# Editing a minibinder against a GAF domain-containing protein

The target is a GAF domain-containing protein from Pseudomonadota.

Target sequence: MAKSSPLFDSLQADIDALARQLGVSSILIMRSLPQHMQVEASGGRHEDTYPIGAQGQKSSLAHNGRALYCERVVDSGQPLYVKDSRLEAEWAGNEDEVEFGLSNYLGYPVRDADGEVFGTVCALHESARQYSAEEQAALEALRHKVEALLARSPQ

Starting minibinder: MKKGEEFLKMSKERQEKALKLLRKFYKKMGLKPGTQNFGAYKLLMKEGYTADQVYDTIEEIKEEEEKK

Predicted complex (target, then binder):
């Protein structure tokens, strides 16, 4: 497909509300493609950093050897919680930090009806922060809604 | 519609501007030309290009590099 479908339009209000609730720069739904991560939905302050349809190449020589945050979640199938990228050797100097100032990430894998990782649901922020158990649960709730939509439209 | 369609729909002037901006961006960032990159989208979309136009322009550069 040349473009993502508007499958997630029904979640836009939830995404926007969650970004305000958490006070984070962005809440994203990302799709994993063979070589790229693609923005499927985006909310938060200004949409200009991660517009819908934008793609980023998965880890290779292109990112000075570093994975994208969401790429790591897809590859591991596990949540990723980076409180401050500048304090971790793996993440310090990564493209999102250097180019956009996004040093904080909390992301969860999203699975399709076949159990394969479709992509991620995540929060990104401009400065170091922690997420309370309640805030983490709110993001997980969004993840579950995304998975429910995928199960209803497995294409 | 065909591969490269959104690039070809742009005026010659808009095509040349997009290519110039992206080539400069790739040099600045130390990225291999033709790499899909979120910063490239942010840069060009700020100049009024659509995400599809950015995708096609990046693919145009990628094809140029593969012919070398």
């Amino acid at each position: 497909m040349a473009k993502s479908s508007p499958l997630f339009d029904s979640l836009q209000a939830d995404i926007d509300a969650l970004a305000r609730q958490l006070g984070v720069s962005s809440i994203l739904i990302m799709r994993s493609l063979p070589q790229h991560m693609q923005v499927e939905a985006s909310g938060g302050r200004h949409e200009d950093t991660y517009p819908i349809g934008a793609q980023g190449q998965k880890s290779s020589l292109a990112h000075n050897g570093r994975a994208l945050y969401c790429e790591r979640v897809v590859d591991s199938g596990q949540p990723l919680y980076v409180k401050d990228s500048r304090l971790e050797a793996e993440w310090a100097g990564n493209e999102d930090e250097v180019e956009f100032g996004l040093s904080n990430y909390l992301g969860y894998p999203v699975r399709d009806a076949d159990g394969e990782v479709f992509g991620t649901v995540c929060a990104l922020h401009e400065s170091a922060r922690q997420y309370s158990a309640e805030e983490q649960a709110a993001l997980e709730a969004l993840r579950h809604k995304v998975e429910a939509l995928l199960a209803r439209s497995p294409q | 519609m065909k591969k490269g369609e959104e690039f070809l729909k742009m005026s010659k002037e808009r095509q040349e501007k997009a290519l110039k901006l992206l080539r400069k961006f790739y040099k600045k960032m130390g990225l291999k030309p033709g790499t899909q990159n979120f910063g490239a989208y942010k840069l060009l979309m700020k100049e009024g290009y659509t995400a599809d136009q950015v995708y096609d322009t990046i693919e145009e550069i990628k094809e140029e590099e593969e012919k070398k």

All structures and binding effects here are computational predictions, with no experimental measurements behind them.

1. The first candidate combined F38Q and D52L, and predicted affinity was much lower. Binder Phe38, in helix 3, had nestled among target Met30, Met37, Val39, Tyr50, Ala54, Gln55, Gly56, Leu68 and Phe100, while Asp52 in helix 4 met target Lys3. The candidate could not be placed reliably, perhaps because polar glutamine suited that largely hydrophobic pocket poorly. The starting sequence remained the working design.

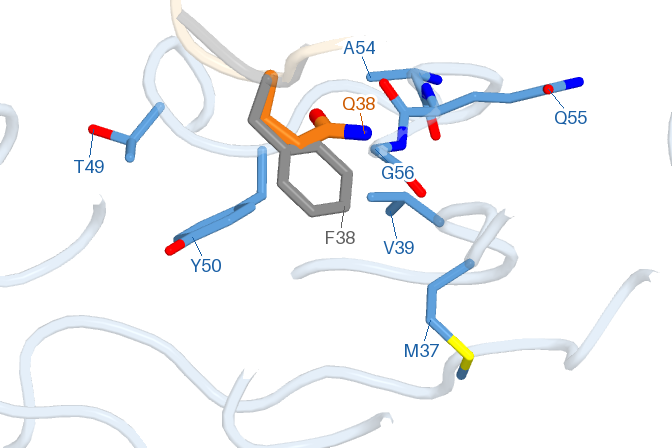
F38Q overlaid on the earlier pose near target Met37, Val39 and Tyr50, with old side chains gray, new ones orange and target residues blue. Dashes in these pictures mark polar contacts in a single prediction; the text counts only contacts that most of the models share.

2. With Y41M and Y55E, the modelled interaction got weaker. Binder Tyr41 in helix 3 had rested on target Ala54 and Gln55, and Tyr55 in helix 4 on that same glutamine. No dependable pose emerged, suggesting that one or both rings helped cover this strand.

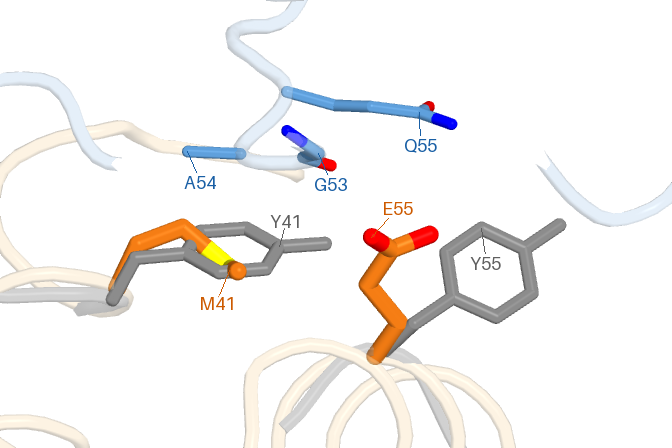
Y41M and Y55E overlaid on the earlier pose beside target Ala54 and Gln55.

3. F38D with G39E was expected to reduce affinity sharply. Binder Gly39, next to the pocket-filling Phe38, had grazed target Glu99 and Phe100. The new pose was uncertain, but burying aspartate and bringing glutamate near target Glu99 could both have been costly.

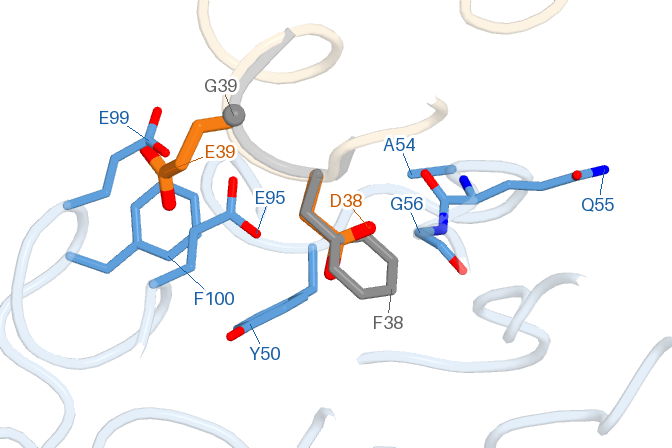
F38D and G39E overlaid on the earlier pose near target Tyr50, Glu99 and Phe100.

4. Pairing F38Q with K42R gave far lower predicted affinity and no trustworthy pose. Binder Lys42 in helix 3 had lain against target Thr49 and Phe100. Arginine preserved its charge and long stem, so losing the Phe38 ring seemed the likelier cause.

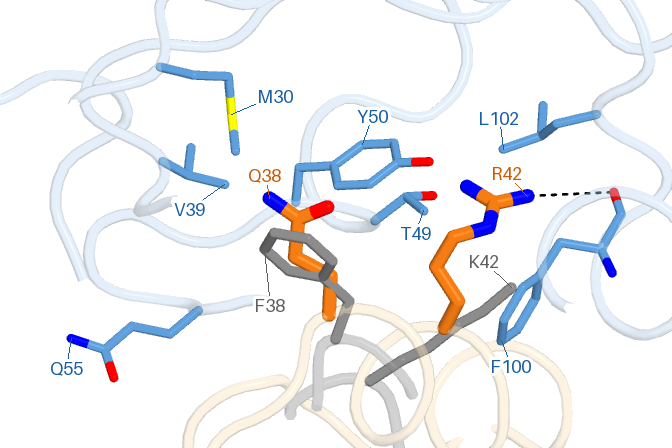
F38Q and K42R with target Val39, Thr49 and Phe100.

5. Q36Y and Y41R weakened the modelled interaction greatly. Binder Gln36, in the loop before helix 3, had touched target His36 and Gln55 and shared a backbone hydrogen bond with Gln57. Extra bulk there, or a charge replacing the binder's Tyr41 ring, may have disturbed the fit, which was left unresolved.

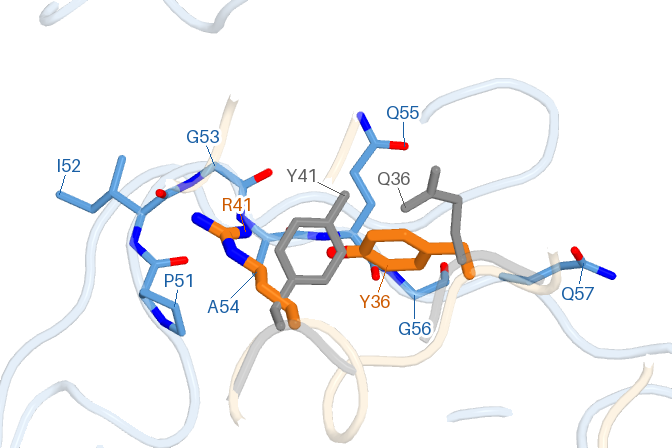
Q36Y and Y41R overlaid on the earlier pose along target Ala54, Gln55 and Gln57.

6. Predicted affinity fell steeply with F38K and D52S. Lysine put a charge where binder Phe38 had filled the hydrophobic pocket, and serine removed the acid beside target Lys3. Either could have mattered, and no reliable pose was available to separate them.

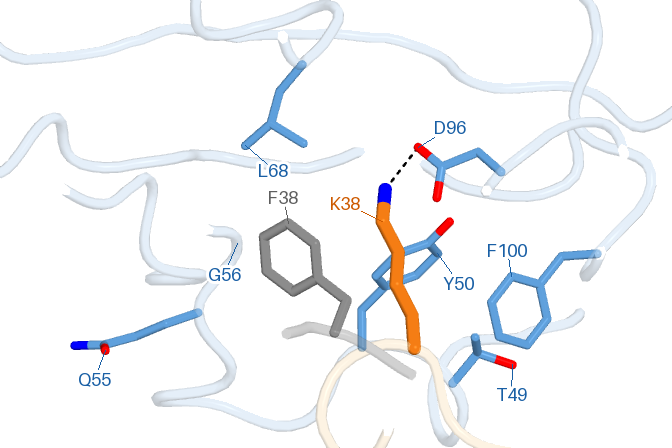
F38K with target Tyr50, Leu68 and Phe100.

7. The next candidate carried K42R and M45E, and its modelled interaction was much weaker. Binder Met45 in helix 3 had leaned on target Pro51. The pose became uncertain, possibly because glutamate made a poor partner for proline's nonpolar ring and brought negative charge toward target Asp48.

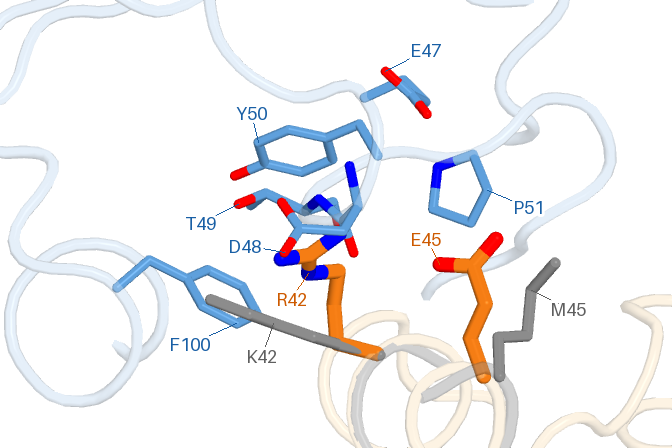
K42R and M45E overlaid on the earlier pose near target Asp48, Thr49 and Pro51.

8. F25Q plus Y41K was expected to reduce affinity substantially. Binder Phe25 in helix 2 had no steady target contact, though it may have supported the fold. Lysine lacked the flat face that binder Tyr41 offered target Ala54 and Gln55. The candidate found no convincing placement.

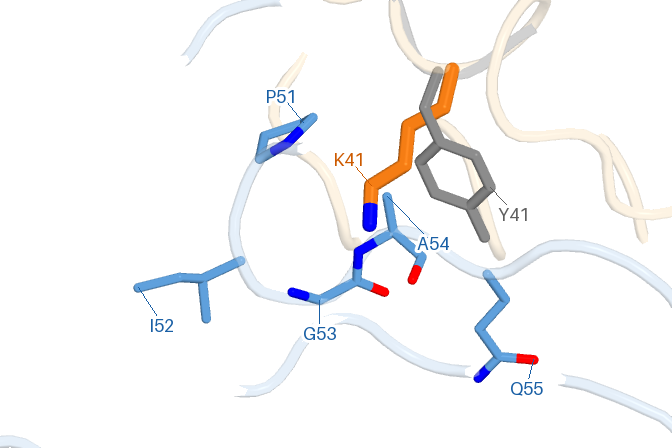
Y41K overlaid on the earlier pose beside target Ala54 and Gln55.

9. With Y41S and K42S, predicted affinity was far lower and the pose unsettled. The short serines probably could not reach the surfaces their predecessors had covered: target Ala54 and Gln55 on one side, Thr49 and Phe100 on the other.

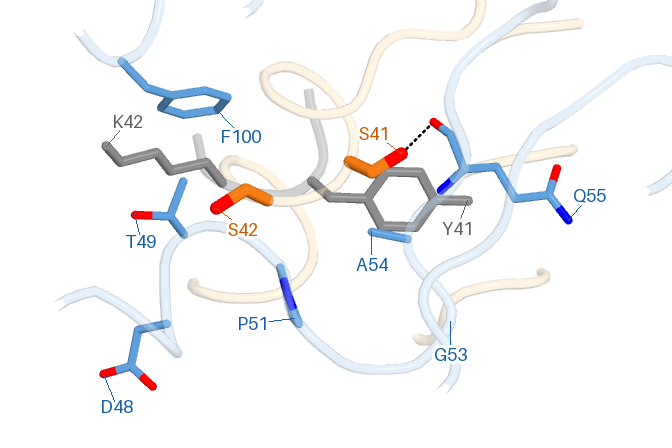
Y41S and K42S with target Thr49, Ala54, Gln55 and Phe100.

10. N37R and F38L made the modelled interaction much weaker, leaving the pose in doubt. Binder loop residue Asn37 had shared a backbone hydrogen bond with target Gln55, which arginine could in principle have kept. Leucine's smaller, nonaromatic side chain may have underfilled the pocket.

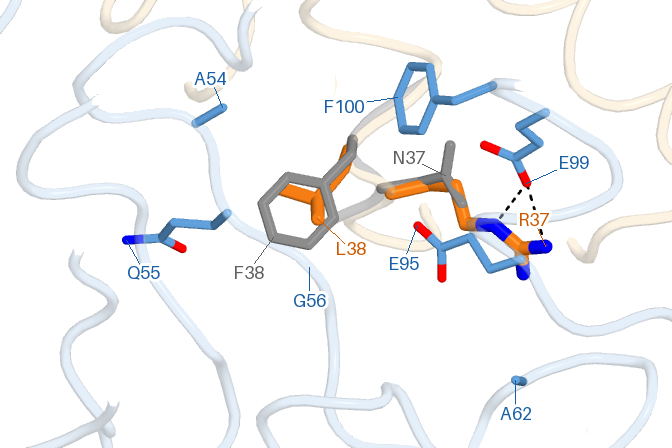
N37R and F38L near target Gln55, Glu99 and Phe100.

11. Combining N37V with Y41W was expected to reduce affinity greatly. No reliable new contacts were available to explain this. Branched valine might have strained the binder loop bonded to target Gln55, or tryptophan might have been too broad against Ala54 and Gln55.

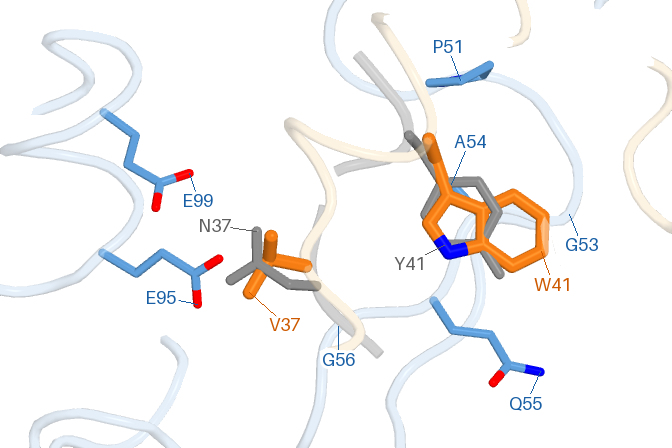
N37V and Y41W with target Ala54, Gln55 and Glu95.

12. For F38W with K42Y, predicted affinity was lower. Binder Trp38 kept most of the pocket contacts but lost target Leu68, while Tyr42 retained Thr49 and Phe100 and added Asp48. The larger ring may have seated less well, or the lost positive charge may have mattered near these acidic target helices.

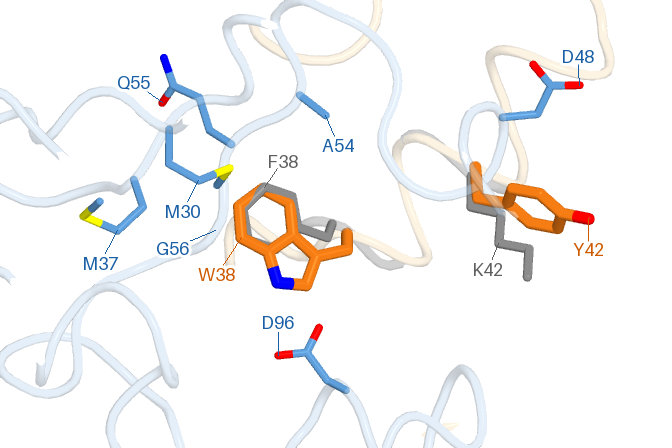
F38W and K42Y with target Met30, Met37 and Asp48.

13. Q36M and F38Y lowered predicted affinity drastically, and no dependable pose remained. Tyrosine added only a hydroxyl to binder Phe38, but that group may have lacked room or a partner in the pocket. Methionine, replacing the glutamine beside target His36 and Gln55, could also have contributed.

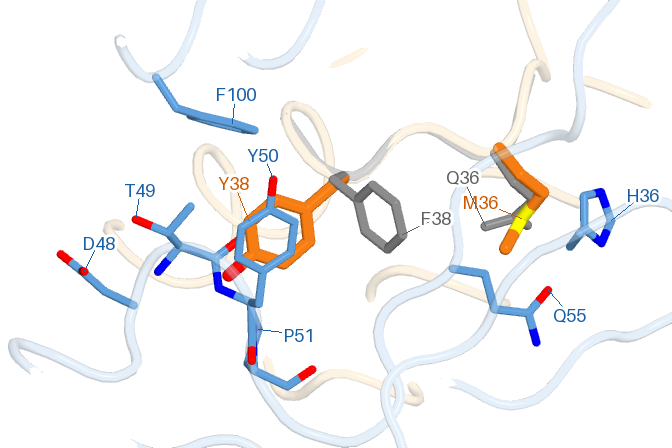
Q36M and F38Y overlaid on the earlier pose near target His36, Tyr50 and Gln55.

14. The modelled interaction got far weaker with M29G and M45F. Glycine removed the side chain that had met target Glu99 and may have loosened binder helix 2. Rigid phenylalanine may also have fitted target Pro51 less easily than methionine, though the pose was too uncertain to tell.

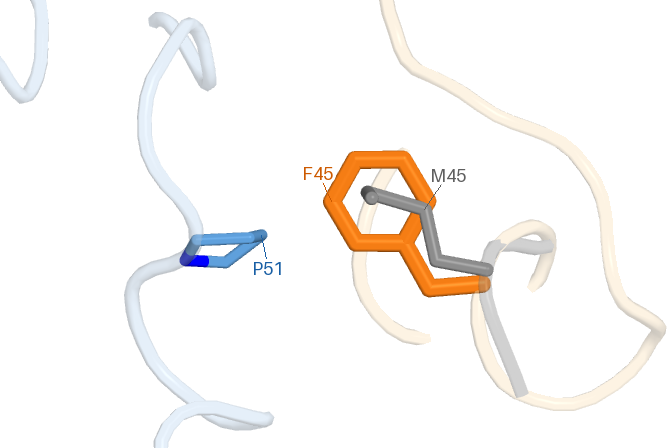
M45F overlaid on the earlier pose beside target Pro51.

15. L31F together with K42R was expected to enhance affinity. Binder loop residue Leu31 had only brushed target Glu95, whereas Phe31 rested against Glu99. Arg42 kept lysine's contacts with target Thr49 and Phe100, suggesting that its partner edits had caused the losses in candidates 4 and 7. Neither edit was tested alone, and both entered the working design.

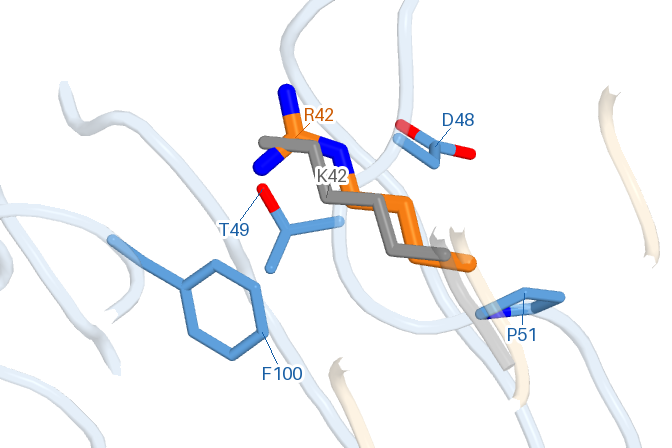
K42R with target Asp48, Thr49 and Phe100.

16. Adding Q36V and Y41F made the modelled interaction stronger. Binder Val36 kept the contacts with target His36 and Gln55, added Gly56 and gained further backbone hydrogen bonding to Gln57. Binder Phe41 still covered target Ala54 and Gln55, so the hydroxyl appeared dispensable. The backbone bond to target Gln55 shifted from binder Asn37 to Phe38. Valine favors extended backbones and may have helped align the loop with the target strand. Both edits were carried forward.

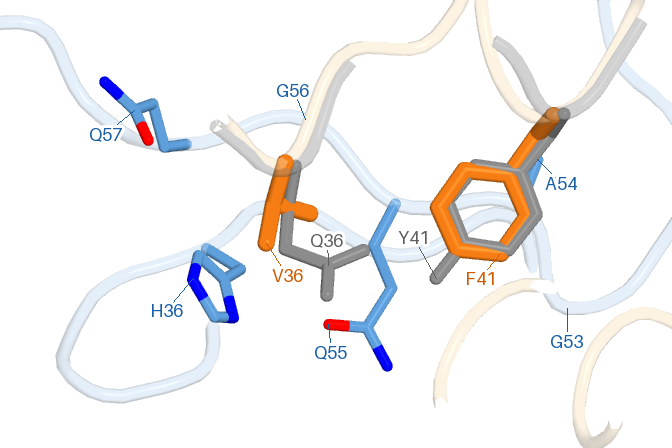
Q36V and Y41F along target His36, Ala54, Gln55, Gly56 and Gln57.

17. With F31M and K32P, predicted affinity was higher. Binder Met31 touched target Glu99 more lightly than phenylalanine had, and Pro32 just reached target His63, where lysine had made no steady contact. These faint contacts did not explain the gain, though proline may have stiffened the loop. Both edits were kept.

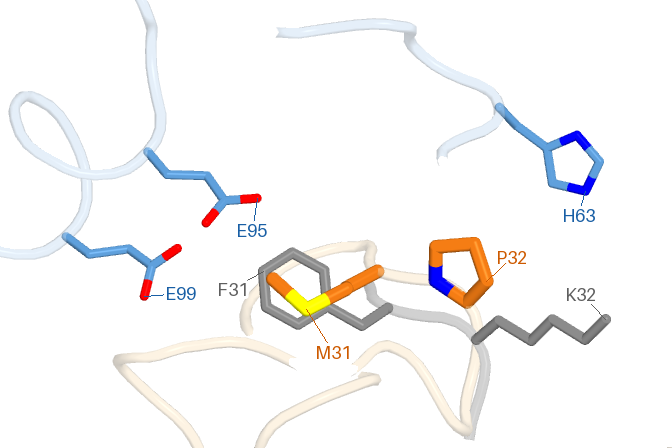
F31M and K32P near target His63, Glu95 and Glu99.

Candidate 17 was the best overall, carrying L31M, K32P, Q36V, Y41F and K42R. Its interface was modelled with confidence, and its predicted affinity was far higher than at the start.

Final minibinder: MKKGEEFLKMSKERQEKALKLLRKFYKKMGMPPGTVNFGAFRLLMKEGYTADQVYDTIEEIKEEEEKK

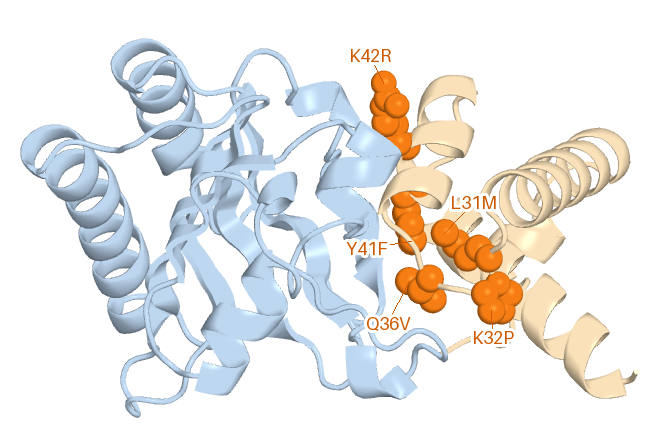
The final complex, with the target pale blue, the binder pale orange and side chains that differ from the start as orange spheres.

For this target, the predictions favor phenylalanine at binder position 38, filling the pocket lined by target Met30, Met37, Val39, Tyr50, Leu68 and Phe100. Every candidate that replaced it fared worse, although each carried a second edit. Along the target strand from Ala54 to Gln57, they favor compact valine at binder position 36, backbone hydrogen bonds from positions 36 and 38, and a single aromatic ring at 41. A long, positive side chain at binder position 42 suits target Thr49 and Phe100.

The favored design also keeps binder Met29 against target Glu99, Met45 on Pro51, Ala51 on Gly53 and Tyr55 on His36 and Gln55. Binder Asn37 hydrogen-bonds to target Glu95 and Glu99, and the backbone of binder Gly39 to Glu99. Since edits came in pairs, the warnings are inferences: avoid polar, charged or resized side chains at binder position 38, charged, tiny or oversized ones at 41, and new acids at 39 or 45.